The target is a putative bacterial ribose-5-phosphate isomerase B.

Target sequence: MIYLGADHRGFGLKGAIKEKLKLHNFDVVDIGAHNLEEGDDYPEIAFSVAQRVSKDEKSFGILFCGSGAGMCITANKAPGVRATVGVNPDMVRSARSDDNINILCIAADFCSESEAWAMIELFLDTAFDDKPQHARRLDQITHYENSSSH

Starting nanobody sequence: QVQLVESGGGLVQPGGSLRLSCAASGFALKDYINAWFRQAPGKEREGVSWLYRSGILTTYVDSVKDRFTISRHNANNTVYLQMNMLKPEDTAIYYCAAGEDFSLVLLPEEYLYWGQGTQVTVSS

This is the structural model for those sequences.
Amino acid sequence: MIYLGADHRGFGLKGAIKEKLKLHNFDVVDIGAHNLEEGDDYPEIAFSVAQRVSKDEKSFGILFCGSGAGMCITANKAPGVRATVGVNPDMVRSARSDDNINILCIAADFCSESEAWAMIELFLDTAFDDKPQHARRLDQITHYENSSSH
Amino acid sequence: QVQLVESGGGLVQPGGSLRLSCAASGFALKDYINAWFRQAPGKEREGVSWLYRSGILTTYVDSVKDRFTISRHNANNTVYLQMNMLKPEDTAIYYCAAGEDFSLVLLPEEYLYWGQGTQVTVSS
Repeated sequence: MIYLGADHRGFGLKGAIKEKLKLHNFDVVDIGAHNLEEGDDYPEIAFSVAQRVSKDEKSFGILFCGSGAGMCITANKAPGVRATVGVNPDMVRSARSDDNINILCIAADFCSESEAWAMIELFLDTAFDDKPQHARRLDQITHYENSSSH
Repeated sequence: QVQLVESGGGLVQPGGSLRLSCAASGFALKDYINAWFRQAPGKEREGVSWLYRSGILTTYVDSVKDRFTISRHNANNTVYLQMNMLKPEDTAIYYCAAGEDFSLVLLPEEYLYWGQGTQVTVSS
């Protein structure tokens, strides 16, 4: 399952990527925004995507906004979510293999549809490498998240 | 020596279940896109299910969605197809395949490795 979210700045790019994902026969759930409105509450959309990804071990999330920073920050507040802003395809491959990211944030103000798609392909098709040092770092993050549940 | 070997086919009643296995030797399935195809008599080979290299994303042809589940066990280098709620229309030879191209998963000619196939028969 692929969960999509965008604010007003990411709205158009989300729409284009959604159609491409459907053409590749992926299961997509578009969380919103469903309309182009200035001043969207992007944290609500980012949280909704993050909650679904955290509860569905067979899922990814993709968030679209201006810089990518706000939605990425918000998504990372959900325990078990590992979100990053994509820089380029090689960076996204490394973030998947090394850091097991499950949400990719796209900076719609700074990348074209073709650039976004190149990152998304690697995001969807790169495995976590499960090396001991990478797993230890993720365990430390998980431990911090769990200790905050008190 | 590269090889894919399917097993677990057979005769089953409508509504029944089968689990197909595809064991790989000579390469690691996790480095490839893993797919199941099927071919009914007199029909073209069609894609059934795909497991991407992420190990997380799966896709299915609409006719098997919510009935079939693809999975992989890396420790024994084997991909599985769990087939539930089987219908007479699922009767076919099932093939496992391994490919490299994320954009061309629907094209049988783009797959590098193929098994010999296993027969699944759902009798009405």

All structures and mutation effects here are computed, and none is measured in the lab.

## Round 1: I33R

I33R puts arginine in the nanobody's CDR1, where isoleucine only grazes target D125. The variant comes out far behind in the prediction, with no reliable binding pose. A salt bridge looks plausible on paper, but arginine may be too long for this spot.

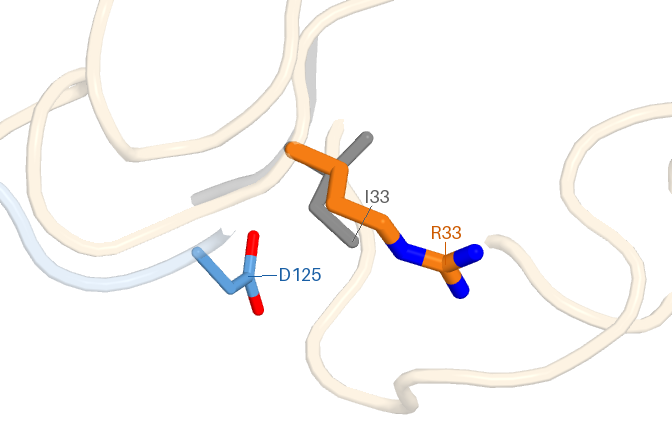
I33R beside target D125, with the old side chain gray, the new one orange and the target's residues blue. Here and below, any dashes link polar atoms that lie close in one sampled model; the description keeps to bonds found in a majority of the models.

## Round 2: R53W/I56K

Both mutations are in CDR2. R53 forms a salt bridge and a backbone hydrogen bond with target D125, while I56 rests against target K58, S59 and F60. By the model, the pair is much less likely to bind, and no clear pose emerges. Losing the salt bridge or putting lysine beside target K58 could each be responsible.

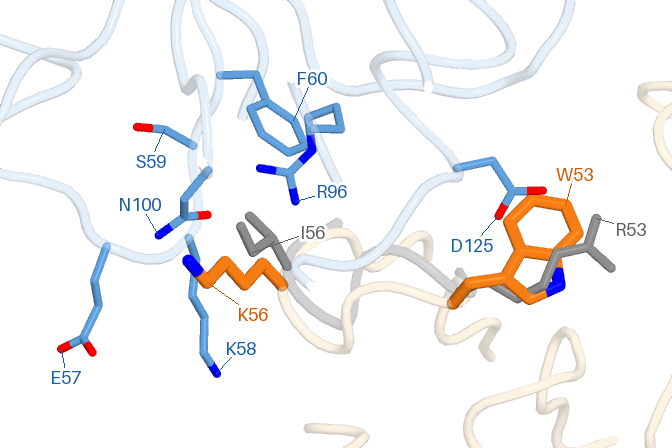
R53W/I56K laid onto the parent's pose, with target K58, F60 and D125.

## Round 3: I56Y/S103H

This round changes I56, which lies against target K58, S59 and F60, and CDR3's S103, which hydrogen-bonds to target E121. The prediction puts the variant far behind and cannot place it convincingly. Both replacements are bulkier, so crowding at either site is possible.

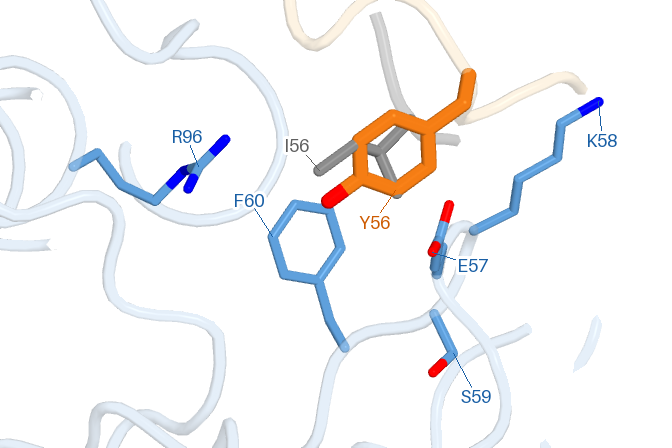
I56Y with target K58, S59 and F60.

## Round 4: F102Y

F102Y adds a hydroxyl to a CDR3 ring that contacts target F26, E121, L124 and D125. Binding becomes far less likely in the model, which finds no dependable pose. The hydroxyl may not fit, or may be buried without a good partner.

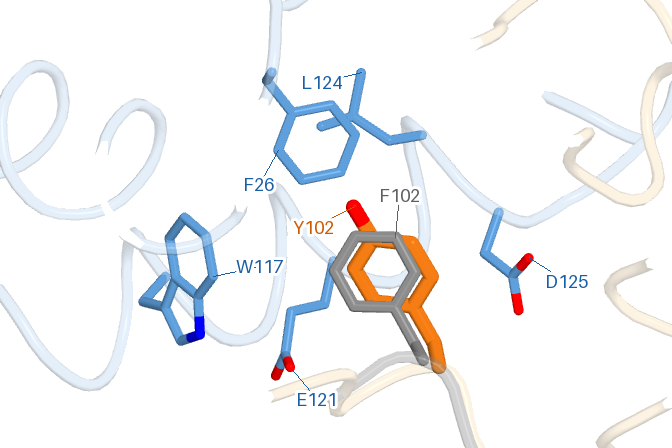
F102Y among target F26, W117, E121, L124 and D125.

## Round 5: L57N

L57N puts a polar amide in CDR2, where leucine sits against the hydrophobic target residues I2, F26, F60 and L124. It comes out far ahead in the prediction and becomes the parent sequence.

N57 gives up target I2, keeps the other contacts and hydrogen-bonds to the backbone of target L124. Binder S54 gains a backbone-to-backbone bond with target D125 and binder F102 reaches target W117, although S54 loses target F60 and I56 loses target S59. The likely lesson is that a hydrophobic patch can still offer backbone groups that leucine cannot satisfy.

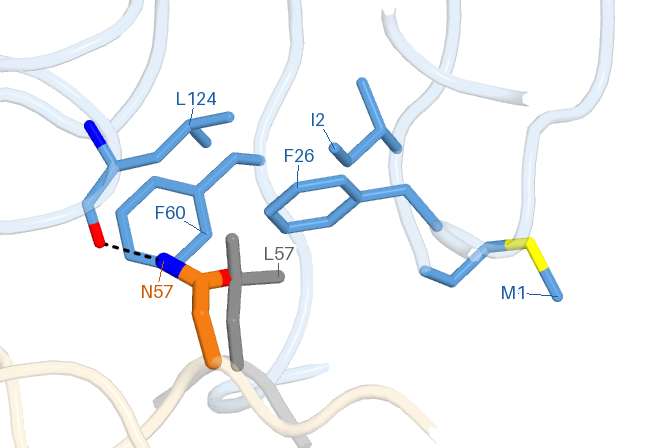
L57N with target I2, F26, F60 and L124.

## Round 6: N57R

N57R replaces the asparagine that touches target F26 and F60 and bonds to the target's L124 backbone. The variant falls far behind in the prediction, with no settled pose. This site accommodates leucine and asparagine, so arginine's length or charge is probably the trouble.

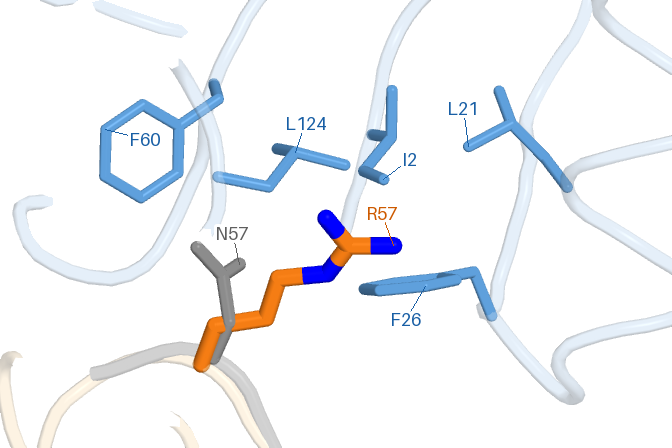
N57R laid onto the parent's pose, with target F26, F60 and L124.

## Round 7: L106Y

L106Y enlarges a CDR3 residue that just brushes target L23 and N25. By the model, it is less likely to bind than the parent sequence. Y106 hydrogen-bonds to target N25 and the target's H24 backbone, and the backbone of framework Y60 also bonds to N25. However, binder S54 loses its backbone bond with target D125, and N57 loses target F26. The new bonds seem to come at the expense of better CDR2 contacts.

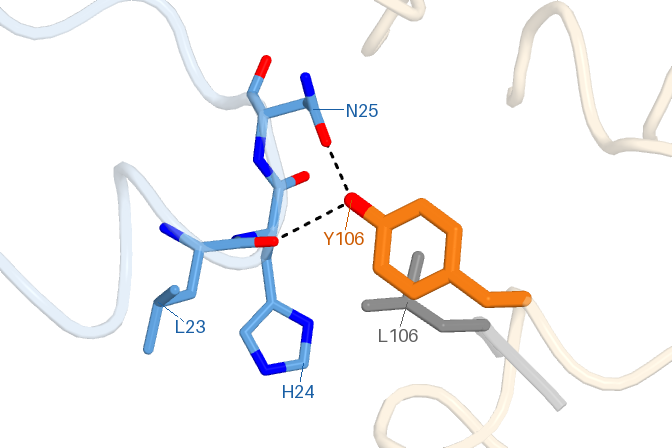
L106Y beside target L23, H24 and N25.

## Round 8: Y52H

Y52H shrinks a CDR2 ring that leans on target F26 and D125. It lands far behind in the prediction, and its placement is uncertain. The smaller, more polar histidine presumably cannot cover the same surface.

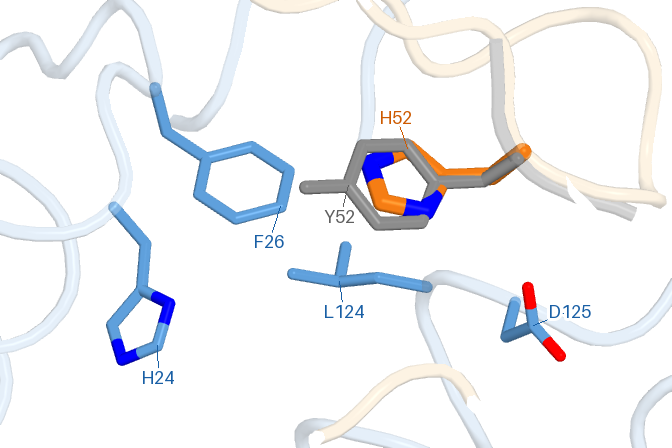
Y52H with target H24, F26, L124 and D125.

## Round 9: S54R

S54R replaces a CDR2 serine that touches target D125 and hydrogen-bonds to the target backbone at L124 and D125. The model rates it much less likely to bind and gives no trustworthy pose. Arginine's bulk may keep the two backbones from approaching closely.

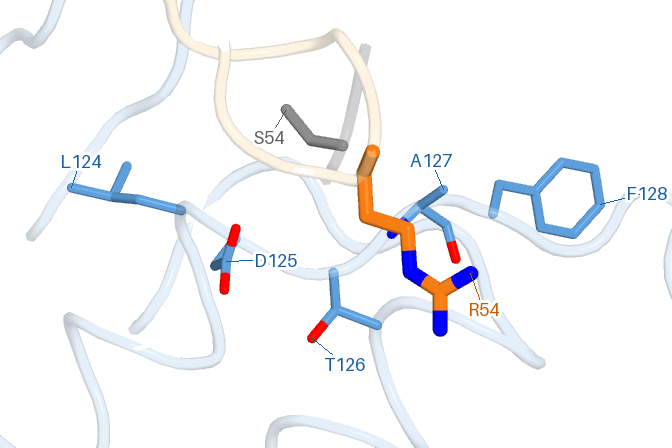
S54R laid onto the parent's pose, with target L124 through F128.

## Round 10: R53K/F102I

R53 supplies the salt bridge to target D125, and F102 contacts target F26, W117, E121, L124 and D125. R53K/F102I preserves the charge of one and the hydrophobicity of the other. It comes out far behind in the prediction, without a credible pose. Side-chain shape probably matters here, though the two effects cannot be separated.

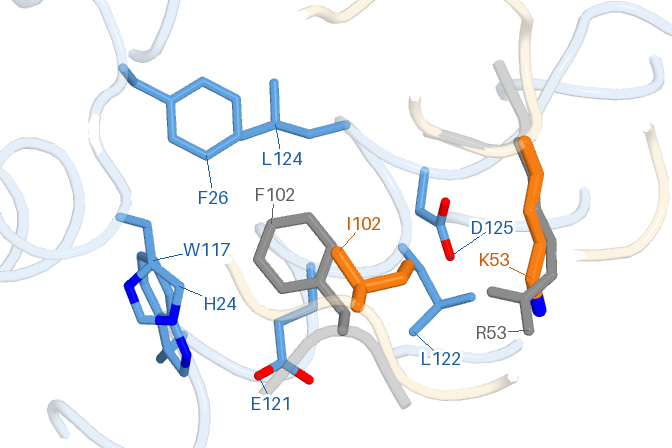
R53K/F102I laid onto the parent's pose, with target F26, W117, E121 and D125.

## Round 11: S54N/L104D

S54N alters the serine bonded to the target backbone at L124 and D125, while L104D charges a CDR3 position with no lasting target contact. The pair comes out ahead in the prediction, and both mutations join L57N in the parent sequence.

N54 keeps the serine's bonds and also touches target A127, while D104 finds no steady partner. Binder F102 and L106 gain target H24, but N57 stops packing against target L124, and F102 leaves target L124 and D125. Asparagine may add reach while staying compact enough to fit, but either mutation could account for the gain.

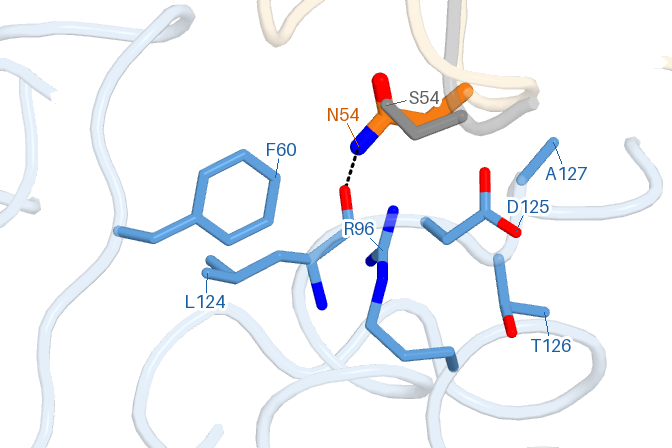
S54N with target L124, D125, T126 and A127.

## Round 12: L107I

L107I changes the branching of a CDR3 residue with no persistent target contact. The prediction is about level, so the parent sequence keeps L107. Isoleucine does not engage the target either, which probably explains the tie.

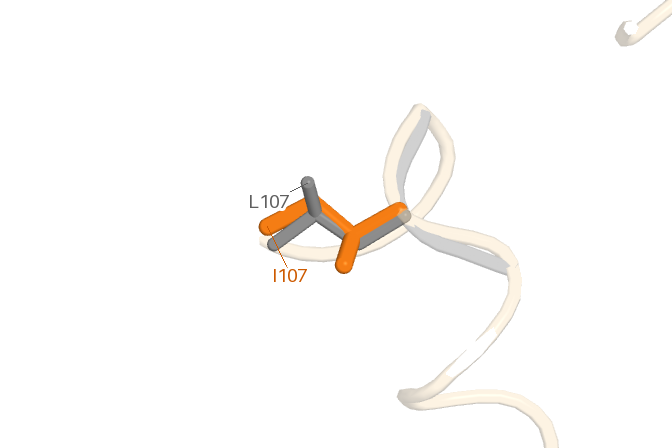
L107I, with no target residue near enough to draw.

## Round 13: F102L

F102L removes the ring that now contacts target H24, F26, W117 and E121. The model finds this variant less likely to bind. L102 touches target E121, L122 and D125, leaving the aromatic residues. Binder N57 regains target L124, while I33 loses target D125. Leucine appears to be a poor substitute for ring-to-ring packing.

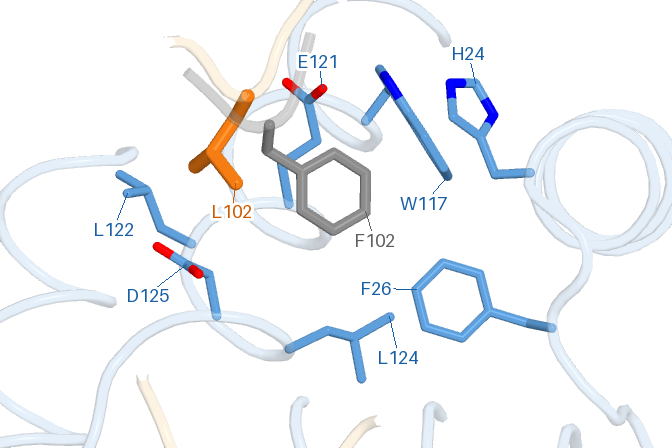
F102L with target H24, F26, W117, E121, L122 and D125.

## Round 14: I33M

I33M lengthens the CDR1 isoleucine, which now rests against target D125. It trails the parent sequence by a wide margin in the prediction. M33 only skims D125, binder F102 loses target H24 and W117, and L106 also loses H24. Together with I33R, this suggests that compact, branched isoleucine helps hold CDR3 in position.

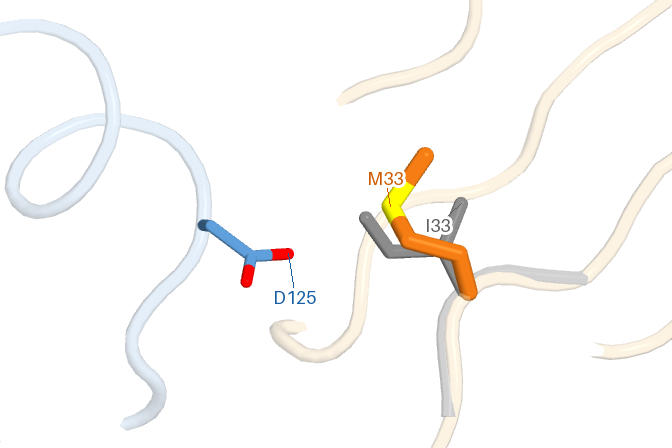
I33M beside target D125.

## Round 15: F102K

F102K puts a positive charge where the ring meets target H24, F26, W117 and E121. By the model, binding is far less likely. K102 ends up near the like-charged target R93, which forms a salt bridge with binder D101. This points to a shifted pose, probably because the aromatic anchor is gone.

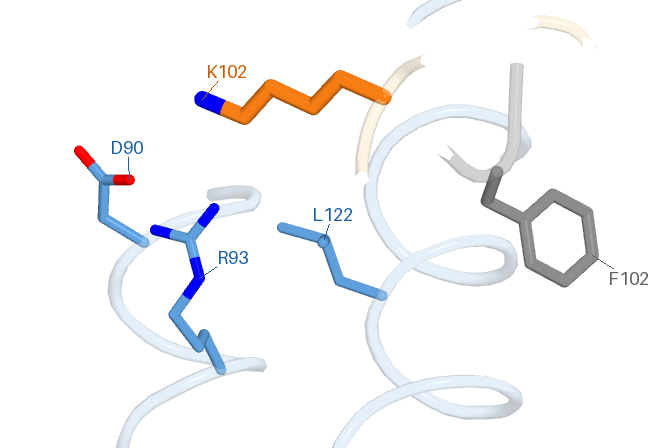
F102K with the parent binder laid onto the new pose, near target D90, R93 and L122.

## Round 16: E110K

E110K reverses the charge of a CDR3 residue that makes no stable target contact. It comes out ahead in the prediction and is kept. K110 makes no stable contact either, so the contacts do not explain the gain. Longer-range attraction to the site's acidic residues is one possibility.

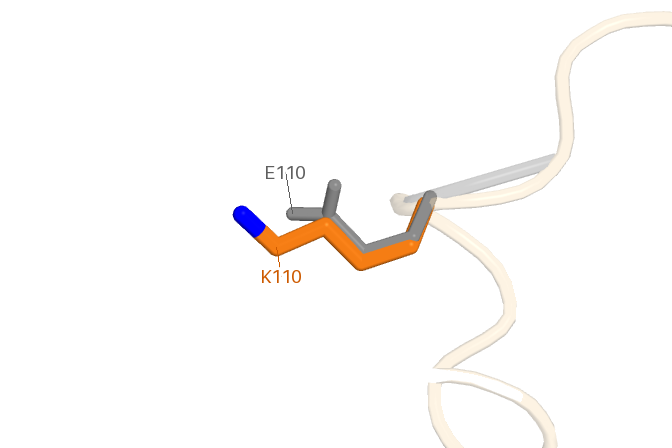
E110K, with no target residue near enough to draw.

## The resulting design

The best design carries S54N/L57N/L104D/E110K and comes out far ahead of the starting nanobody in the prediction, with a confidently modelled interface.

Final sequence: QVQLVESGGGLVQPGGSLRLSCAASGFALKDYINAWFRQAPGKEREGVSWLYRNGINTTYVDSVKDRFTISRHNANNTVYLQMNMLKPEDTAIYYCAAGEDFSDVLLPEKYLYWGQGTQVTVSS

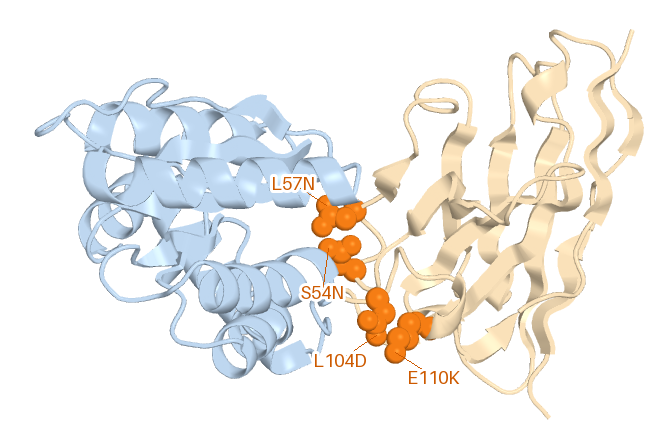
The whole final complex, with the target pale blue, the binder pale orange and the S54N/L57N/L104D/E110K side chains as orange spheres.

The predictions favor a CDR2 that fits closely against the target backbone at L124 and D125, with compact hydrogen-bonding residues: asparagine at 57, and asparagine or serine at 54. Around them, binder Y52 covers target F26 and D125, R53 pairs with D125, and I56 lies against target K58 and F60. Binder T59 adds contact with target N25 and F26, and framework K65 forms a salt bridge with target D27.

In the other loops, the model prefers isoleucine at 33 and phenylalanine at 102, whose ring meets target H24, F26 and W117, with binder L106 also against H24. Lysine is favored over glutamate at 110, while D104 is supported only in combination with N54.

The predictions argue against long side chains at 33, arginine at 54 or 57, histidine at 52, and removing or hydroxylating the ring at 102. They also disfavor extra hydrogen bonds at the rim when these cost the CDR2 contacts at the center.